The starting design was a 120-residue nanobody modelled against a bacterial acylphosphatase, sitting across a short target loop and the helices beside it.

Target sequence: MKRFRCYFSGRVQGVGFRFYVERAALGFPGLTGFVRNLADGRVEVVAEAEGPVLDAFLEALRGGDLGRNVRRLEVLEEKATGAFADFRITF

Starting nanobody: QVQLQESGGGLVQAGGSLRLSCAASGSIFGILYMGWYRQAPGKQRELVAAINDNGFEAYANSVKGRFTISRDNAANTVYLQMNSLKPEDTAVYYCNVKVLGEGGDAQNYWGQGTQVTVSS

Folding the sequences together gives this model.
């Protein structure tokens, strides 16, 4: 079990990107966390799952319909805490 | 209201191969993912491999390069091809399917489990 904190830069706000992330998360076993817009124009995703599942999730986000909107993705690994019951859009 | 039929387990010598299959039937309005977990005696159940509705695959590091997950969407069936089997692969293997119900809610289903035993 790992936690990734991800920052997406590009055309990622006002284009349905948070819903795109939320829908993608449904297709990954044991994936929990949140997605939100940041005031600086980035989107933050915090996700907890097994490492291989997190890797596949990020590949899906980059390769899907809105993946071409992403100019930069920063990923920080953190200690997983089991803090989340599901994956949600938050504010 | 969803039934899972597992098959393909058994006893095999180290270095051998097995193919697991799991067919989902019943009230299915969409499959979000299908996959396999395993549980060895005295251990927690662990993810082995999964494949989702967009074809993305995840594998446990211990099985990468040896196991291949695939599915037949028309048959709602997932397969696990297990090659180069090792004694540490010995476990009960459980099919896991996450589906959308008629009301749009997501539900997990688990198979009864099939024993895989790899002798040295």
């Amino acid at each position: 079990m790992k936690r990734f904190r991800c920052y997406f830069s590009g055309r990622v706000q006002g284009v349905g990107f948070r819903f795109y992330v939320e829908r993608a998360a449904l297709g990954f076993p044991g994936l929990t966390g949140f997605v939100r817009n940041l005031a600086d124009g980035r989107v933050e995703v915090v996700a907890e799952a097994e490492g291989p599942v997190l890797d596949a999730f990020l590949e899906a986000l980059r390769g899907g319909d809105l993946g071409r909107n992403v100019r930069r993705l920063e990923v920080l690994e953190e200690k997983a805490t089991g803090a989340f019951a599901d994956f949600r859009i938050t504010f | 209201q969803v039934q899972l039929q597992e098959s393909g387990g058994g006893l095999v010598q180290a270095g051998g191969s097995l193919r697991l299959s799991c067919a989902a039937s019943g009230s299915i309005f969409g499959i979000l993912y299908m996959g396999w977990y395993r549980q060895a005696p005295g251990k927690q159940r662990e993810l082995v491999a999964a494949i989702n509705d967009n074809g993305f695959e995840a594998y446990a590091n211990s099985v990468k390069g040896r196991f291949t997950i695939s599915r037949d969407n028309a048959a709602n069936t997932v397969y696990l091809q297990m090659n180069s089997l090792k004694p540490e692969d010995t476990a009960v293997y459980y099919c896991n399917v996450k589906v959308l119900g008629e009301g749009g809610d997501a539900q997990n289903y688990w198979g009864q489990g099939t024993q895989v035993t790899v002798s040295s």

All structures and changes in binding were computed, and none was measured experimentally. Numbering is sequential along each chain rather than by an antibody scheme.

From CDR1, binder Tyr33 lay against target Gly27, Phe28 and Pro29. In CDR2, Ala50 met target Pro29, Asn52 hydrogen-bonded to the backbone of target Gly27, and Asp53 formed a salt bridge with target Arg23. Binder Phe56 rested on target Phe28, Glu59 and Ala60, and binder Ala58 on target Pro52 and Val53.

## Mutant 1: Ala58Ile

The mutant carried Ala58Ile, and predicted target binding was enhanced. Isoleucine kept alanine's contacts with target Pro52 and Val53 and also reached Phe28 and Ala56, although binder Phe56 lost touch with Phe28. The larger, branched side chain probably filled this nonpolar patch more completely. The mutant became the working design.

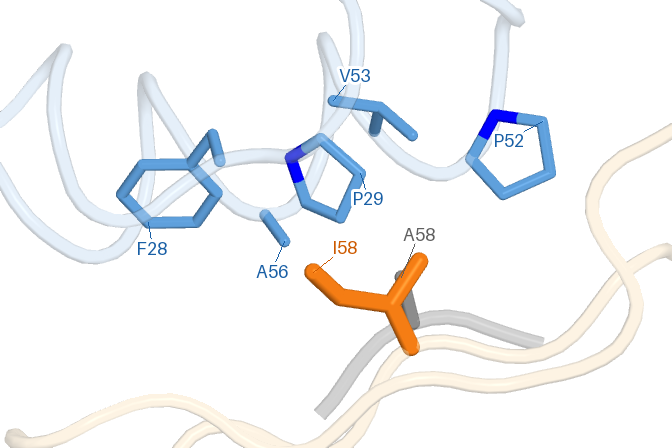
Ala58Ile beside target Phe28, Pro29, Pro52, Val53 and Ala56, with the old side chain gray, the new one orange and target residues blue. In every panel, a dashed line is a polar contact in that particular model; the text goes by what most predictions agree on, which may be fewer bonds.

## Mutant 2: Ile58Arg and Tyr59Arg

Relative to the working design, Ile58Arg with Tyr59Arg greatly weakened the predicted association. No reliable pose emerged, and both edits were dropped. Binder Tyr59 had only grazed target Pro52, so placing a charge in the nonpolar patch around binder position 58 was the likelier cause, though the edits were not separated.

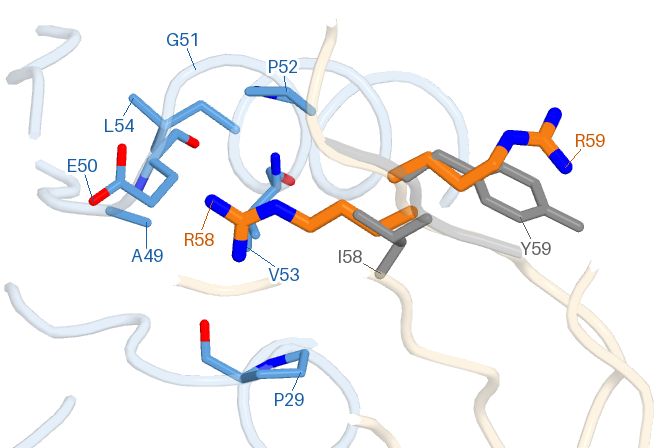
Ile58Arg and Tyr59Arg laid onto the earlier pose, near target Pro29, Glu50, Pro52 and Val53.

## Mutant 3: Leu32Ala and Asn52Thr

Leu32Ala with Asn52Thr was predicted to bind more loosely than the working design. Leucine had packed against target Leu26, whereas alanine only brushed Leu26 and Gly27. Threonine met target Phe28 but lacked asparagine's hydrogen bond to Gly27, and binder Asp53 lost its salt bridge to target Arg23. Any of these losses could have contributed, and neither edit was kept.

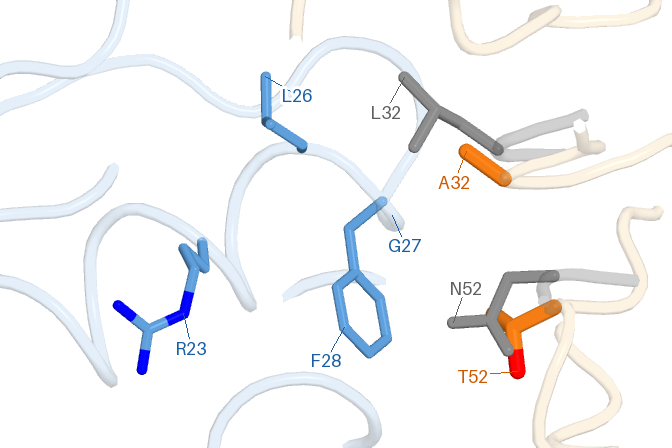
Leu32Ala and Asn52Thr with target Arg23, Leu26, Gly27 and Phe28.

## Mutant 4: Leu32Phe and Lys98Arg

Leu32Phe and Lys98Arg were evaluated together, and the result was a tighter predicted binder. Phenylalanine preserved the packing on target Leu26. In CDR3, lysine had scarcely reached that residue, but arginine lay against it and hydrogen-bonded to its backbone. Backbone carbonyls near a helix end are often free to accept such bonds, which may have suited arginine's long reach.

Binder Tyr37 also gained contact with target Pro29, and binder Phe56 with target Ala56. Both edits entered the working design, their separate contributions unresolved.

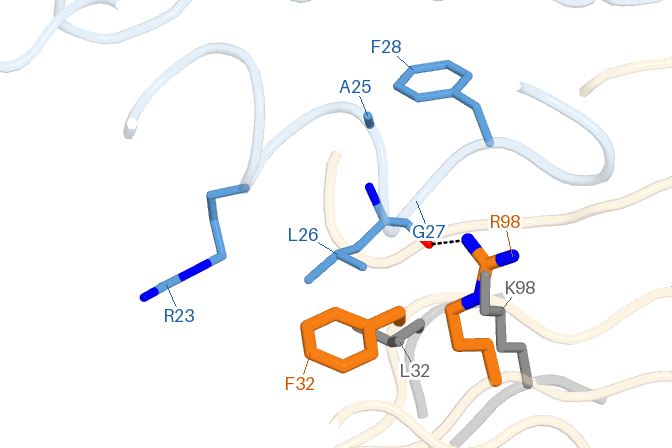
Leu32Phe and Lys98Arg with target Arg23, Ala25, Leu26, Gly27 and Phe28.

## Mutant 5: Arg98Phe

With Arg98Phe, the nanobody ended up binding far worse in the prediction and could not be placed with confidence. A phenyl ring cannot donate the hydrogen bond that arginine made to target Leu26, and its rigid bulk may also have fitted poorly. Arginine was retained.

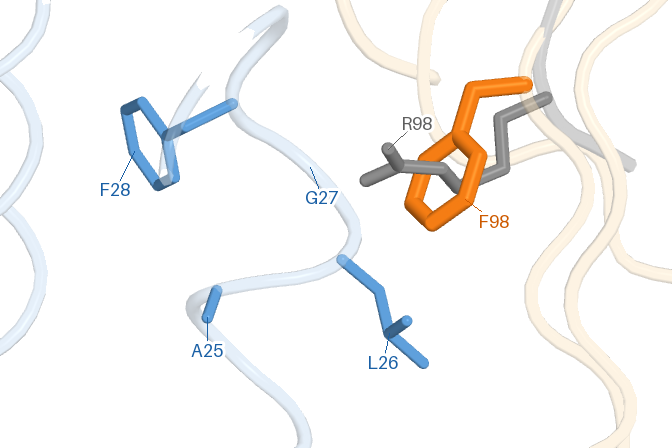
Arg98Phe laid onto the earlier pose, near target Ala25, Leu26, Gly27 and Phe28.

## Mutant 6: Asp53Ser

After Asp53Ser, predicted affinity was roughly maintained. In the working design, the aspartate no longer showed its initial salt bridge and only skimmed target Gly27, so there was apparently little to lose. Serine made no consistent contact, and binder Phe56 lost its packing on target Ala56. The edit was not adopted.

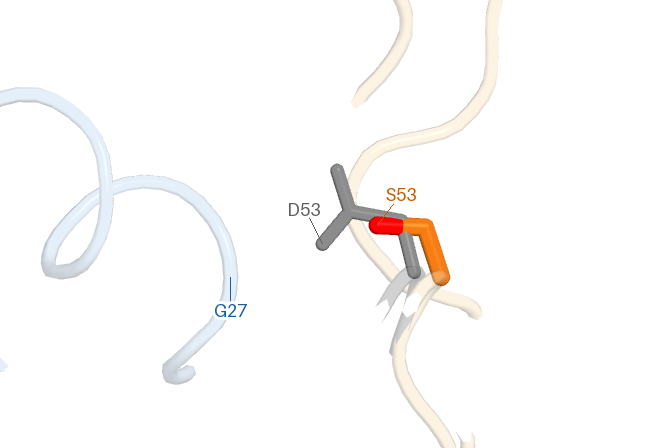
Asp53Ser beside target Gly27.

## Mutant 7: Ile58Gln

The mutant carried Ile58Gln, and predicted binding was sharply diminished. Isoleucine had nestled among target Phe28, Pro52, Val53 and Ala56, whereas glutamine gave no dependable pose. Those side chains offer an amide no hydrogen-bond partners, which suggested that the position needed nonpolar character. Isoleucine stayed.

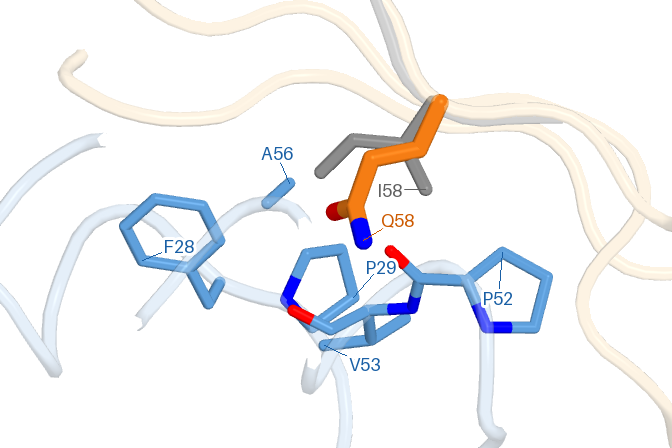
Ile58Gln laid onto the earlier pose, among target Phe28, Pro29, Pro52, Val53 and Ala56.

## Mutant 8: Phe56Tyr and Arg98Val

Relative to the working design, Phe56Tyr with Arg98Val greatly weakened the modelled association. Tyrosine kept phenylalanine's contact with target Ala60 but lost Ala56 and Glu59. The short valine hardly reached target Leu26 and could not replace arginine's hydrogen bond. With contacts eroded at both positions, the loss could not be assigned to either edit, and both were discarded.

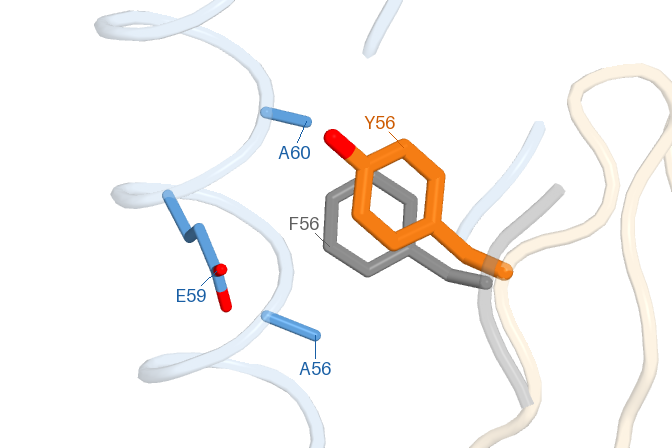
Phe56Tyr with target Ala56, Glu59 and Ala60.

## Mutant 9: Tyr33Leu

Tyr33Leu was predicted to bind far more loosely than the working design. Leucine still touched target Gly27, Phe28 and Pro29, so its own contacts did not explain the drop. Elsewhere, binder Tyr37 lost target Pro29 and binder Phe56 lost target Ala56. The flat tyrosine ring, which was retained, may have seated the target loop in a way that supported this neighboring packing.

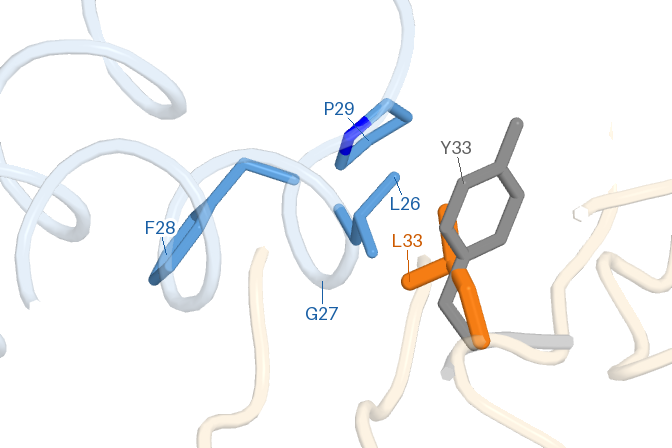
Tyr33Leu with target Leu26, Gly27, Phe28 and Pro29.

## Mutant 10: Asp53Phe and Asn54Leu

Asp53Phe and Asn54Leu were evaluated as a pair and yielded a tighter predicted binder. Aspartate had only grazed target Gly27, and asparagine target Phe28 and Ala60. Phenylalanine now packed against target Arg23 and Gly27, and leucine against target Ala24 and Phe28. These nonpolar side chains probably buried surface that the polar ones had left loosely covered. Neither could be credited alone, and both joined the working design.

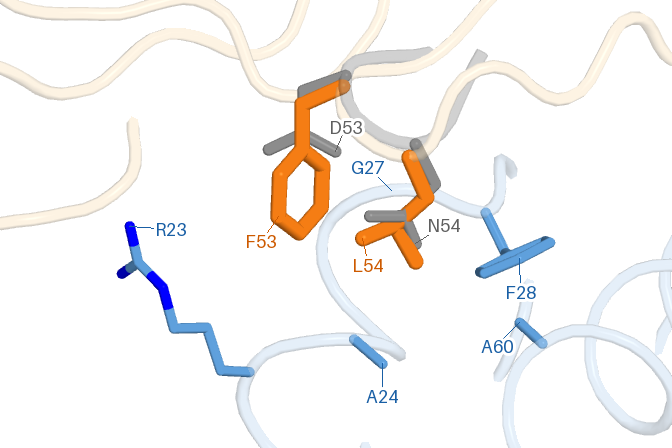
Asp53Phe and Asn54Leu with target Arg23, Ala24, Gly27, Phe28 and Ala60.

## Mutant 11: Phe32Tyr

With Phe32Tyr, the nanobody was expected to bind about as well as before. Either ring rested on target Leu26, and the added hydroxyl found no evident partner on the target. The working design kept phenylalanine.

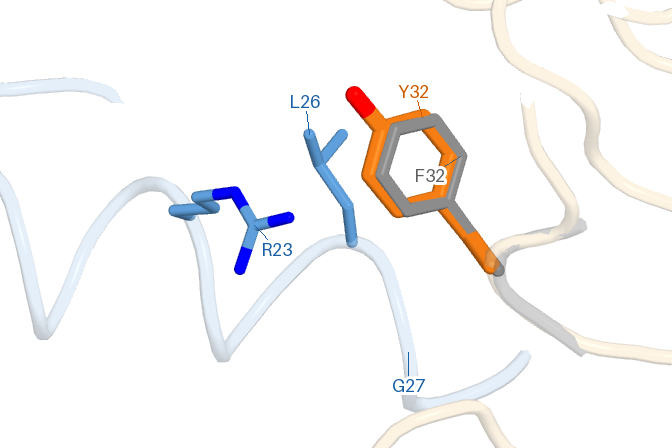
Phe32Tyr with target Arg23, Leu26 and Gly27.

## Mutant 12: Tyr59Gly

After Tyr59Gly, computed affinity was essentially maintained. Glycine, like tyrosine, made only glancing contact with target Pro52, so the ring appeared to add little to the interface. The edit was not carried forward.

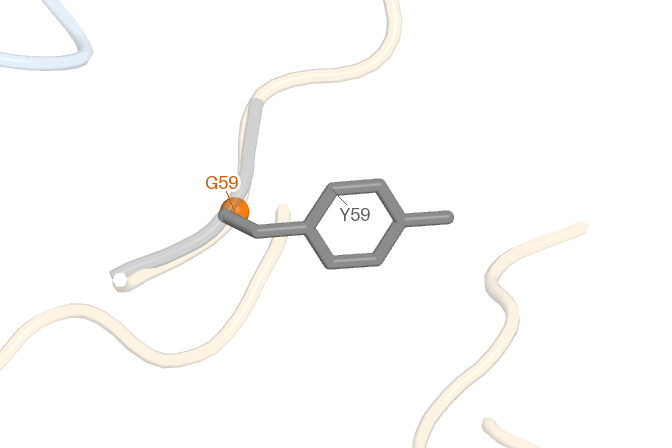
Tyr59Gly, with no target residue close enough to be drawn.

## Mutant 13: Asn52Gly and Phe56Ile

The mutant combined Asn52Gly and Phe56Ile, and predicted binding was greatly diminished. The edits removed the amide that bonded to target Gly27 and the ring that covered target Ala56, Glu59 and Ala60. No trustworthy pose remained to show which mattered more, and both edits were set aside.

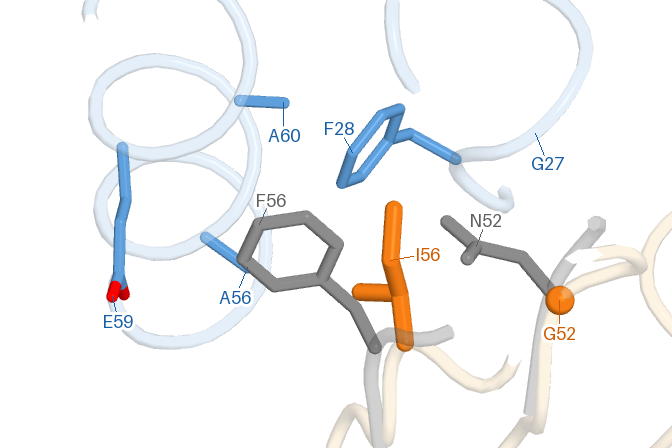
Asn52Gly and Phe56Ile laid onto the earlier pose, near target Gly27, Phe28, Ala56, Glu59 and Ala60.

## Mutant 14: Tyr33Leu and Asn52Leu

Relative to the working design, Tyr33Leu with Asn52Leu severely weakened the predicted association. The nanobody took a different pose, in which its Leu33 had none of tyrosine's steady hold on the target loop. Binder Leu52 lay against target Ala24, Gly27 and Phe28 without asparagine's hydrogen bond. Because Tyr33Leu had been very costly alone, the effect of Asn52Leu was uncertain. Neither was kept.

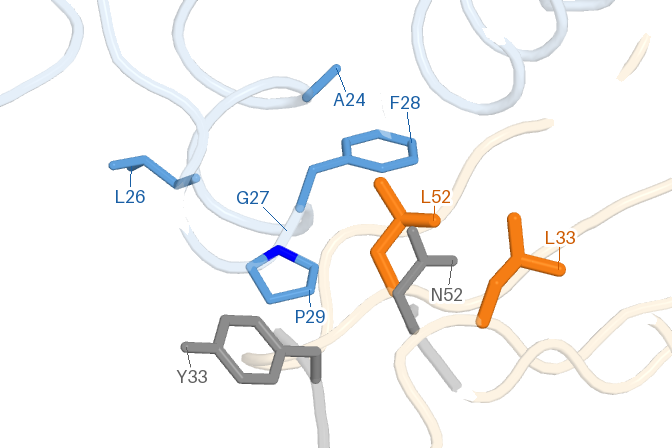
Tyr33Leu and Asn52Leu with target Ala24, Leu26, Gly27, Phe28 and Pro29.

## Mutant 15: Gly30Glu and Gly101Asp

Gly30Glu with Gly101Asp was nearly indistinguishable from the working design in predicted binding. Neither glycine had engaged the target consistently, nor did the new aspartate, but the glutamate formed a salt bridge with target Arg23. Exposed charge pairs often barely repay the cost of shedding water, which may explain the lack of benefit. The working design was unchanged.

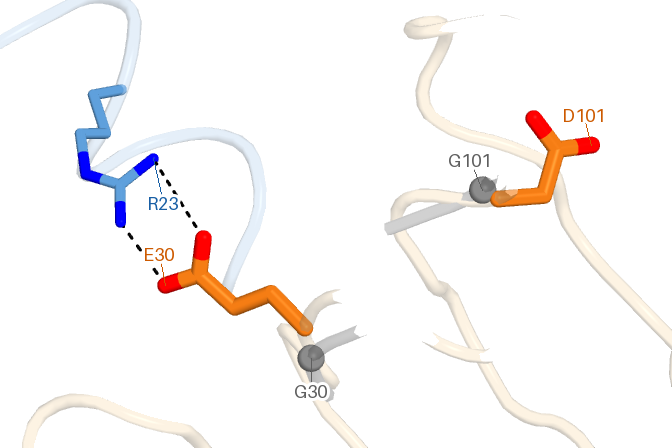
Gly30Glu and Gly101Asp with target Arg23.

## Mutant 16: Tyr33Leu and Arg98Lys

Tyr33Leu and Arg98Lys were evaluated together, giving a far looser predicted binder. The pose changed, and leucine touched target Phe28 but no longer Gly27 or Pro29. Lysine left arginine's site on target Leu26 to lie against Ala56 and pair with Glu59. That salt bridge apparently could not make up for the lost arrangement, and both edits were rejected.

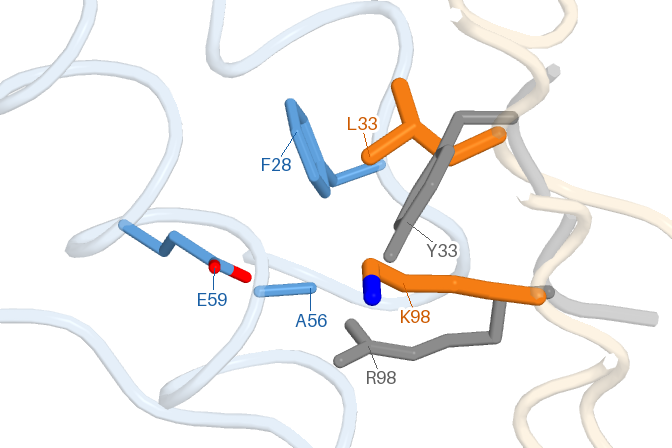
Tyr33Leu and Arg98Lys, with the old binder laid onto the new pose, near target Phe28, Ala56 and Glu59.

## Mutant 17: Tyr33Met and Asn52Tyr

With Tyr33Met and Asn52Tyr, modelled binding ended up far worse. No convincing pose was found. A flexible chain replaced the ring on target Gly27, Phe28 and Pro29, while a bulky ring replaced the compact amide bonded to Gly27. Either might have disrupted the close fit there, and neither was adopted.

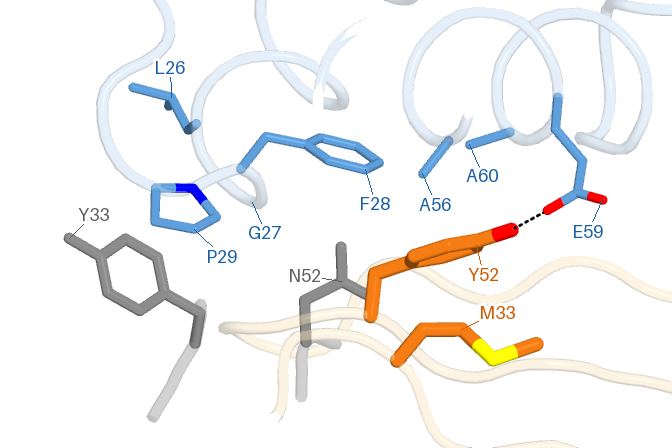
Tyr33Met and Asn52Tyr with target residues including Leu26, Gly27, Phe28 and Pro29.

## Mutant 18: Phe53Trp

After Phe53Trp, predicted affinity was about the same. Tryptophan kept the packing on target Arg23 but not on Gly27, suggesting that a larger ring offered nothing further. Phenylalanine remained.

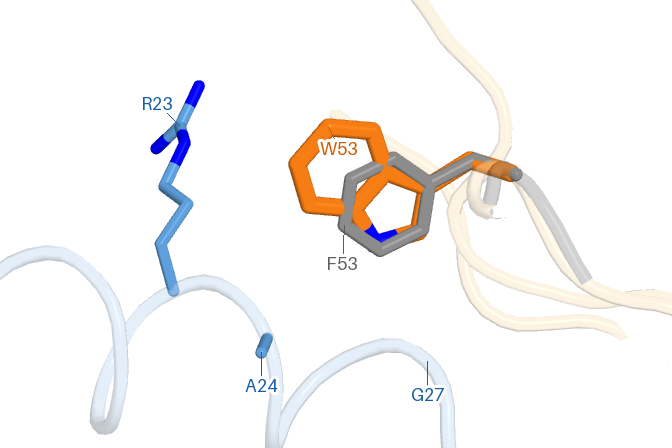
Phe53Trp with target Arg23, Ala24 and Gly27.

## The final design and the target's preferences

The best design overall was mutant 10, which carried Leu32Phe, Asp53Phe, Asn54Leu, Ala58Ile and Lys98Arg. Its interface was modelled with confidence, and its predicted binding was far better than that of the starting design.

Final nanobody: QVQLQESGGGLVQAGGSLRLSCAASGSIFGIFYMGWYRQAPGKQRELVAAINFLGFEIYANSVKGRFTISRDNAANTVYLQMNSLKPEDTAVYYCNVRVLGEGGDAQNYWGQGTQVTVSS

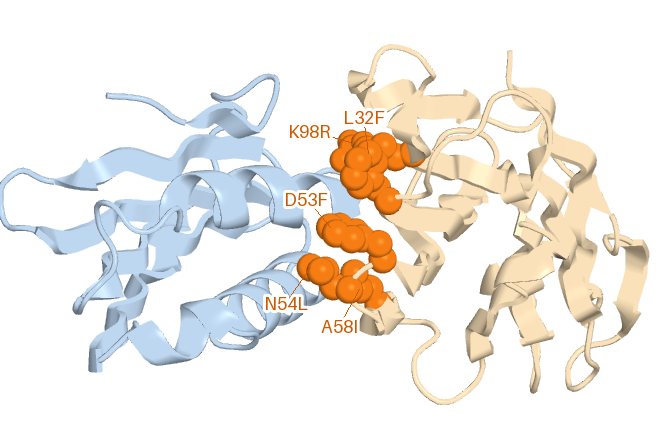
The final complex, with the target pale blue, the binder pale orange and side chains that differ from the start as orange spheres.

The predictions favored broad nonpolar packing around target Leu26 to Pro29, together with hydrogen bonds to the target backbone. On the binder, the clearest preferences were for aromatic Tyr33 over the loop, branched Ile58 in the patch by target Phe28 and Val53, and Arg98 bonding to target Leu26. Paired edits supported, less directly, a compact hydrogen-bonding Asn52, Phe56 against the helix bearing target Ala60, and hydrophobic residues at binder positions 32, 53 and 54, with alternative rings tolerated at 32 and 53. Binder Tyr37, Leu47 and Ala50 completed the packing on target Pro29 but were never edited.

The predictions disfavored a polar side chain at binder position 58, leucine at 33 and phenylalanine at 98, as well as every combination that replaced Asn52 or Phe56. New salt bridges came with no predicted gain, whereas the favored designs extended nonpolar packing while keeping their hydrogen bonds to the target backbone.